Sequence edits to a minibinder against a Bacillaceae glutaredoxin

Target, glutaredoxin from Bacillaceae: MRNVILYTKNPCSLCDEAKMMLELLQKDYSFNLIERDIETNDEWMERYHLLIPCVIIGEESFDGSQIDWDTLVRALQNGE

Starting minibinder, 71 residues: NRKEIERLIKEYSERYEFLKEALKNSTSRRAYNLTEMVKDGLETIGEFSEEIQIEILEKIKEYLDELEAAL

In silico complex, binder last:
């Protein structure tokens, strides 16, 4: 079962929405959702603080400006 | 320079407030996402060093420019 990684921080409305979409998509697509709080890791903070929320599916990554339902569905379909 | 950073923060905050109101009835998901990312960047910018604040302001400017183009 593939992993989908979601980089977040708190508070973050877009992160909450991205998580909700991914949790709904788990009903139709098989993957583990791994949430990473960037405030707990200096490497994640340095790399992702301008991109939050950031979703990684396989080799593709999407920043907060790119995340919507259609984008996530397409990325999950490509990784099947 | 700190004075220039403070000037840009003020300028970009004013542009954000105008664009948020101008786009409040927009149904564009991208405009909504960009507006929220600008809001978050401005609200959290004080947590970072001046070097990172400059990077954040450059990104905020890119988002604001795109939002203005979407009017």

All structures and effects on binding described here come from computation, not experiment.

Design 1 makes the edit D40Q in binder helix 2, where Asp40 forms a salt bridge with target Lys9. The modelled interaction gets stronger. Gln40 trades the salt bridge for a hydrogen bond to the backbone of target Ile52, probably helped by its longer reach. Binder Asn33 and Tyr63 also settle against target Ser65, and binder Met37 against target Leu14. This design becomes the parent sequence, on which further edits are made.

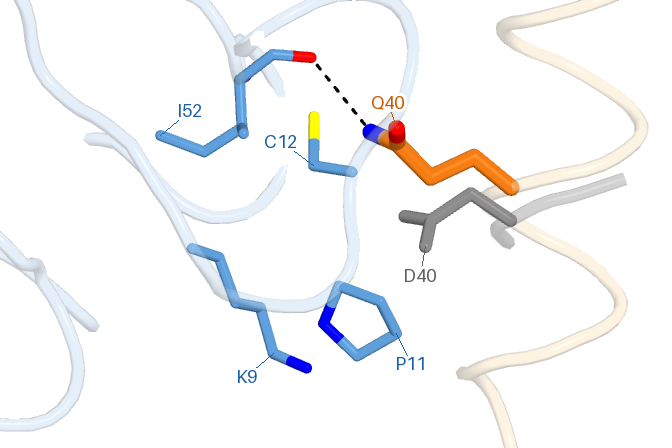
D40Q beside target Lys9 and Ile52, with the old side chain in gray, the new one in orange and target residues in blue. Only one of the repeated predictions is pictured each time, with dashes for its possible hydrogen bonds; some don't hold up in repeat predictions, and the text doesn't count them.

Design 2 introduces G41H at the next position of helix 2, where glycine has no lasting contact with the target. The ranking is essentially unchanged. His41 rests against target Leu50, but binder Met37 loses its contact with target Ser65, and the two changes may offset each other. The edit is not kept.

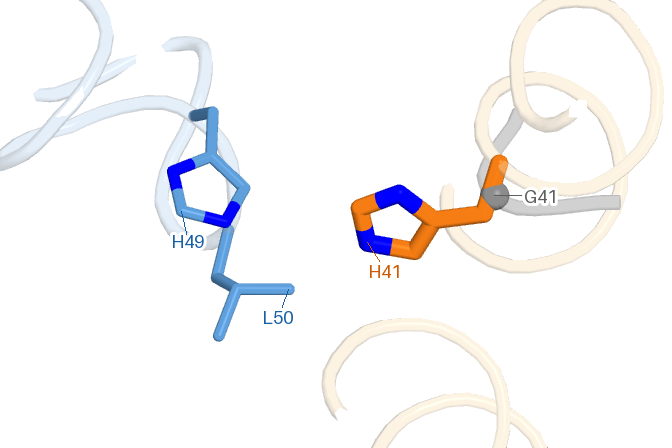
G41H near target His49 and Leu50.

Design 3 carries Q40D + Y63R. In the parent sequence, Gln40 bonds to the backbone of target Ile52, and Tyr63, in helix 3, lies against target Ser65. The result is a predicted gain. Asp40 recovers the salt bridge with target Lys9, Arg63 hydrogen bonds to the backbone of target Leu50, and target Leu14 gains a contact with binder Asn33 while losing that with Met37. Only Y63R separates this design from the start, so that edit accounts for its lead over the starting sequence, plausibly because arginine is a long, flexible donor suited to a backbone carbonyl. Both edits pass into the new parent sequence.

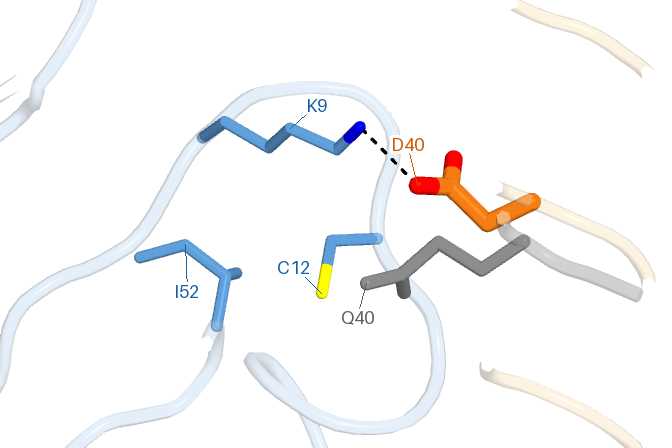
Q40D with target Lys9, Cys12 and Ile52.

Design 4 applies G41H to this parent sequence, in which Gly41 again makes no stable contact. It ranks higher. His41 lies against target Leu50, now joined by Glu55 of binder helix 3, although binder Arg30 gives up its hydrogen bond to target Ser65. The ring probably helps enclose the leucine, and this time binder Met37 keeps its contact with target Ser65. The value of the edit evidently depends on the residues at binder position 40, 63 or both. His41 joins the parent sequence.

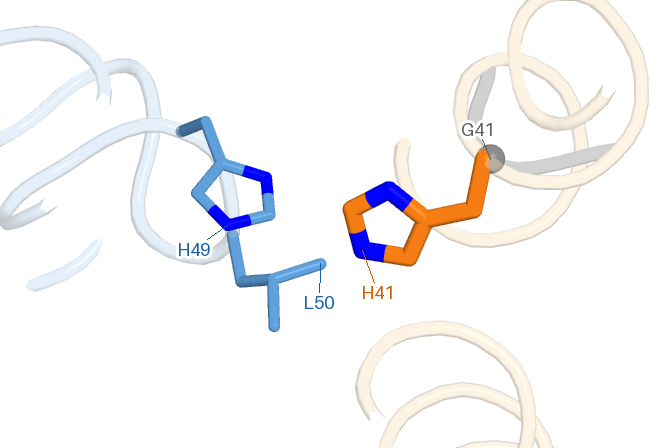
G41H alongside target His49 and Leu50.

Design 5 makes L19Y in binder helix 1, where Leu19 has no regular partner on the target. The predicted binding stays about level. Tyr19 finds no partner either, as expected of a position away from the interface, and the parent sequence keeps its leucine.

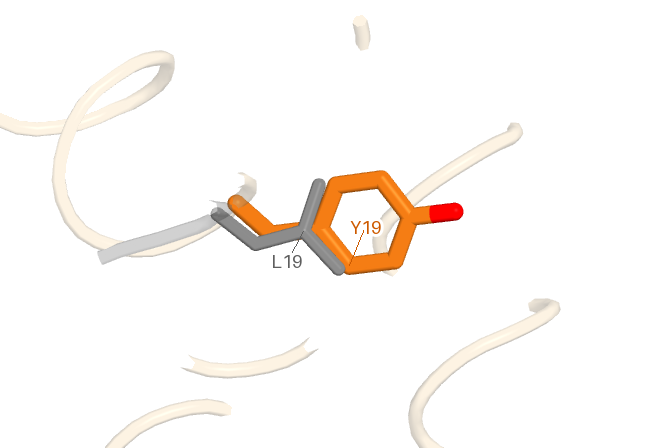
L19Y, with no target residue near enough to be drawn.

In design 6, R63I replaces the helix 3 arginine that bonds to the backbone of target Leu50. A large predicted loss follows. Ile63 makes no persistent contact, and the binder also loses the contacts of Tyr32, Met37 and Asp40 with target Leu14, Leu51 and Lys9, respectively. Tyr32 leans on target Glu17 instead, while Asp40 meets target Cys12 and the backbone of Ser13. The short, nonpolar side chain cannot supply the hydrogen bond, and the binder appears to shift as a result.

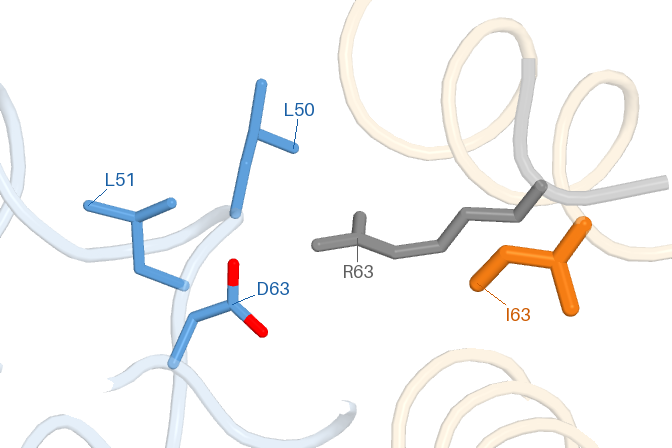
R63I near target Leu50, Leu51 and Asp63.

Design 7 makes N33H in helix 2. Binder Asn33 sits against target Leu14 and hydrogen bonds to the backbone of target Gly64 and Ile67. The design ranks far lower. The binder can no longer be placed reliably on the target, so its new contacts are unknown. A rigid ring may be unable to match the bonding geometry of the small amide.

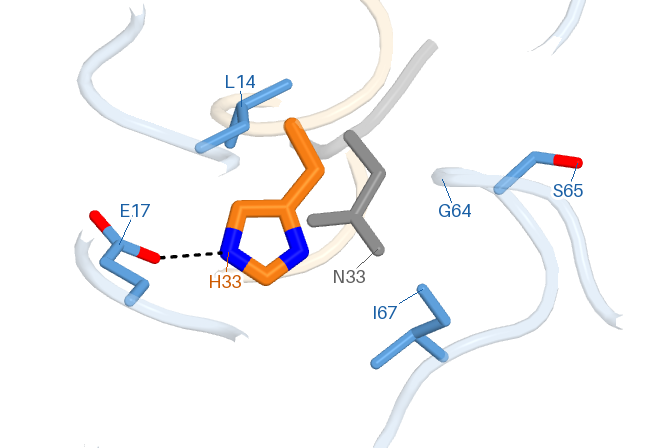
N33H among target Leu14, Gly64, Ser65 and Ile67.

Design 8 combines N33I + T44Y, changing the same backbone-bonding asparagine and a helix 2 threonine that only grazes target Lys9. The modelled interaction gets much weaker, and no dependable arrangement of the complex emerges. The isoleucine side chain cannot form hydrogen bonds and the tyrosine may crowd the interface, but their separate effects cannot be told apart.

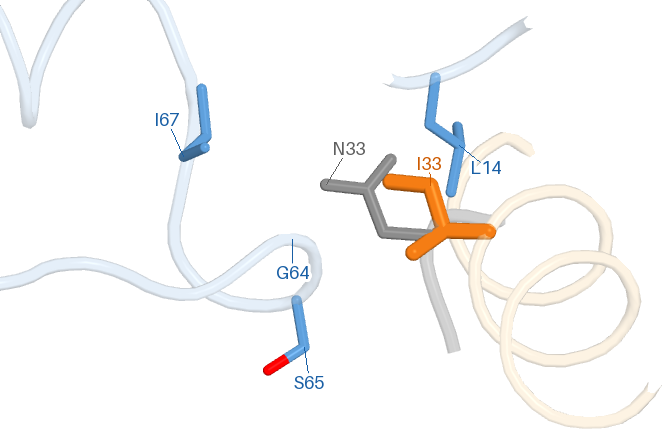
N33I with target Leu14, Gly64, Ser65 and Ile67.

Design 9 makes D40N at the binder aspartate that pairs with target Lys9. It is predicted to bind far more weakly. Asn40 has no lasting contact, and binder Asn33 comes away from target Leu14. A likely reading is that asparagine has neither the charge of aspartate nor the reach that took glutamine to the backbone of target Ile52, although glutamine was tested in a different background.

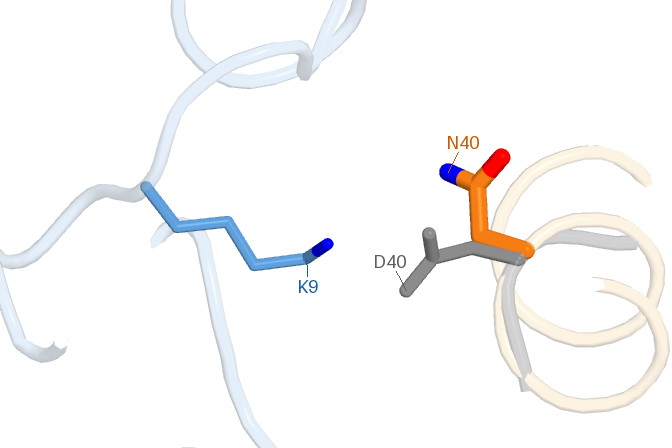
D40N next to target Lys9.

Design 10 carries M37S in helix 2, where Met37 lies across target Leu51, Gly64 and Ser65. The predicted loss is large. The position of the binder becomes uncertain, possibly because the small, polar serine leaves a gap where the flexible, hydrophobic methionine fitted the target surface.

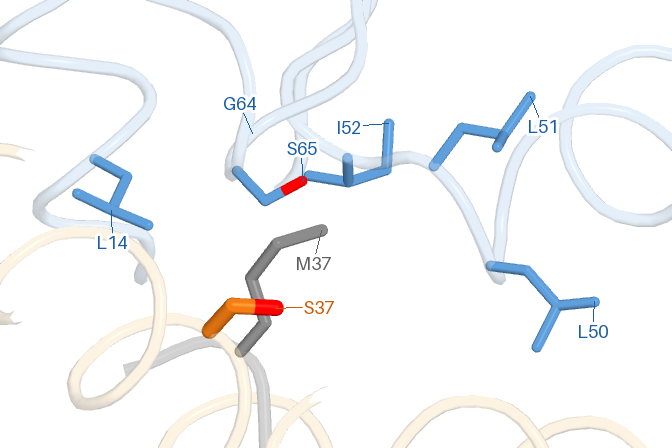
M37S facing target Leu14, Leu51, Gly64 and Ser65.

Design 11 introduces E55Y at the helix 3 glutamate that flanks target Leu50. It ranks much lower than the parent sequence. Tyr55 does not hold that contact, although binder Arg30 regains its hydrogen bond to target Ser65. The ring may fit less readily than the slender glutamate, but the contacts do not explain the size of the drop.

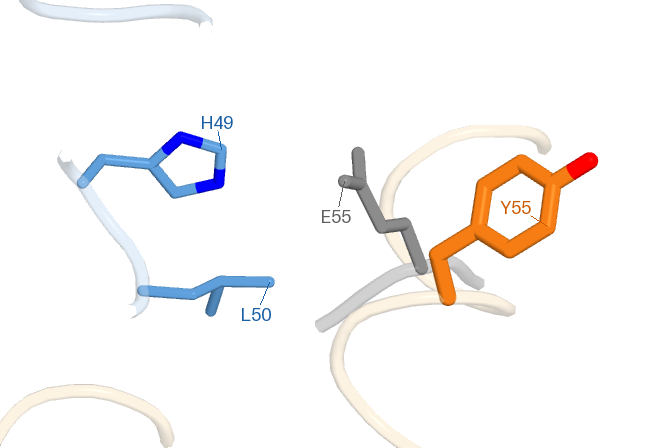
E55Y beside target His49 and Leu50.

In design 12, N33Q lengthens by one carbon the binder side chain that meets target Leu14, Gly64 and Ile67. The modelled interaction weakens sharply. Gln33 still bonds to the backbone of target Gly64 and Ile67, but it rests on Gly64 and Ser65 instead of Leu14. Binder Arg30 now touches target Ser65, and binder Glu55 leaves target Leu50. The hydrogen bonds alone seem insufficient, and the extra length probably alters how the binder sits.

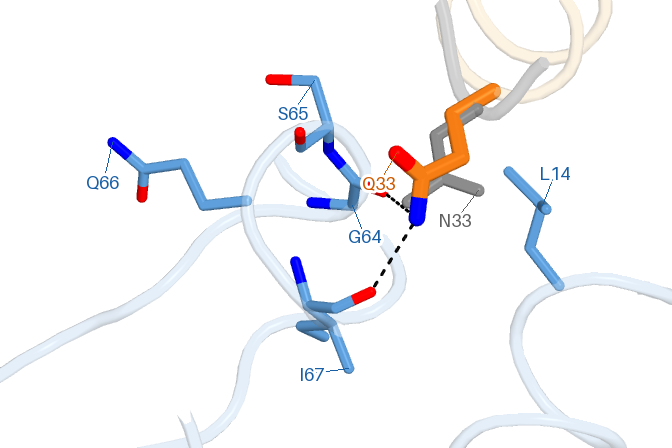
N33Q near target Leu14, Gly64, Ser65 and Ile67.

Design 13 makes L34N at the helix 2 leucine that leans on target Ser65. This brings a large predicted loss. Asn34 only brushes that serine, and binder Glu55 again parts from target Leu50. The nonpolar bulk of leucine may help seat the binder, even though the residue it faces is polar.

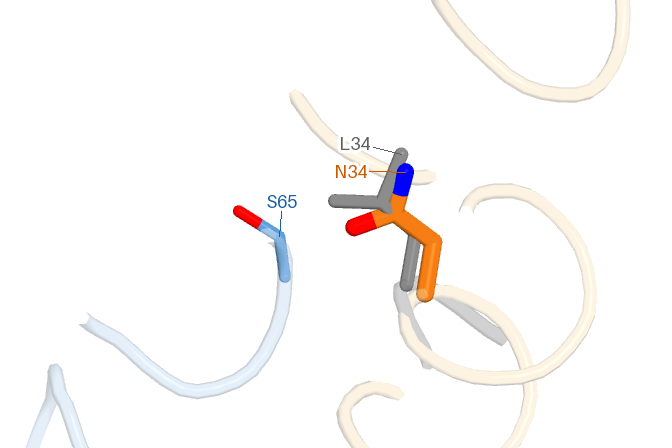
L34N opposite target Ser65.

Design 14 carries R29H + R63Y. Binder Arg29, in helix 2, forms a salt bridge with target Glu17, while Arg63 bonds to the backbone of target Leu50. The ranking falls steeply, and the complex has no well-defined geometry. Histidine is shorter than arginine and mostly uncharged, and tyrosine undoes the earlier edit at position 63, so either or both could be responsible.

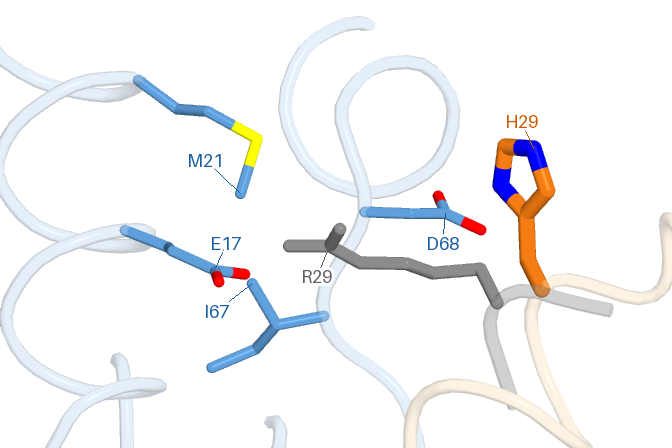
R29H with target Glu17, Met21, Ile67 and Asp68.

Design 15 applies R63L to the same binder arginine at the backbone of target Leu50. It is predicted to bind more weakly. Leu63 has no stable contact, binder Met37 leaves target Leu51, and binder Glu55 and Ile56 leave target Leu50, while binder Tyr32 gains packing against target Glu17. The loss is smaller than with isoleucine, perhaps because leucine suits a helix better, but neither replaces the hydrogen bond.

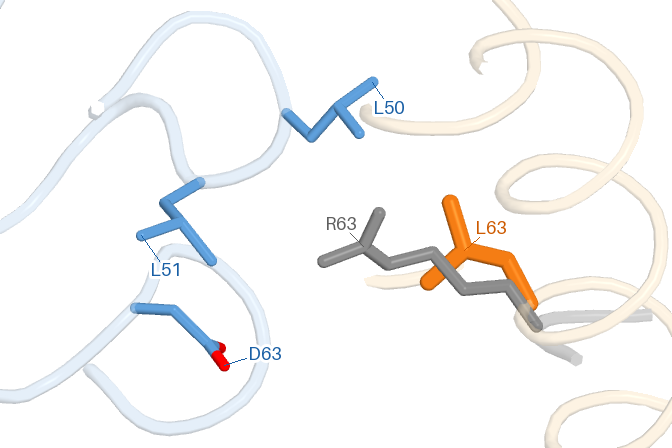
R63L alongside target Leu50, Leu51 and Asp63.

Design 16 makes N33Y at the binder asparagine lodged between target Leu14 and the backbone of Gly64 and Ile67. It ranks far lower, and no reliable placement of the binder is found. The aromatic ring is probably too large for a site where even glutamine is disfavored.

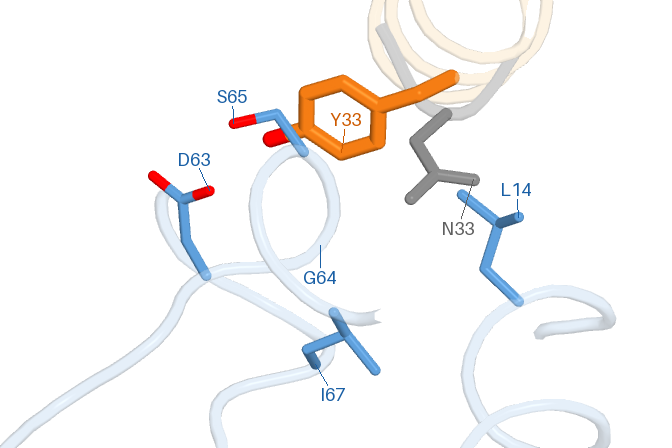
N33Y among target Leu14, Gly64, Ser65 and Ile67.

The best overall is design 4, which differs from the start by G41H + Y63R and ranks far higher, with a confidently predicted interface.

Its sequence: NRKEIERLIKEYSERYEFLKEALKNSTSRRAYNLTEMVKDHLETIGEFSEEIQIEILEKIKERLDELEAAL

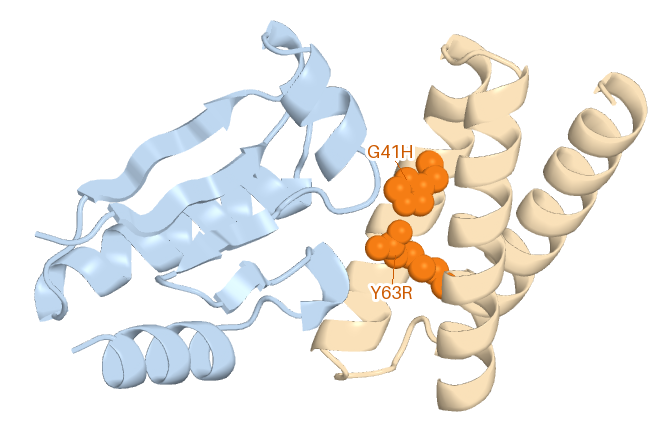
The whole final complex, with the target in pale blue, the binder in pale orange and the side chains changed by G41H + Y63R as orange spheres.

The predictions favor a binder whose helix 2 fits closely against target Leu14 and the stretch from Gly64 to Ile67. At binder position 33 they favor asparagine, a short amide that bonds to the backbone while staying against the leucine. Hydrophobic Leu34 and Met37 support it, and Tyr32 and Glu36 add packing against target Leu14. On either side, binder Arg29 and Asp40 complement the charges of target Glu17 and Lys9, although Arg29 was never edited alone and glutamine at position 40 ranked higher in the starting background.

They also favor surrounding target Leu50 with binder His41, Glu55, Ile56 and Lys59, with the long donor Arg63 reaching its backbone. The edits to avoid, on these predictions, are larger or nonpolar side chains at position 33, small polar ones at 34 and 37, asparagine at 40, tyrosine at 55 and aliphatic residues at 63.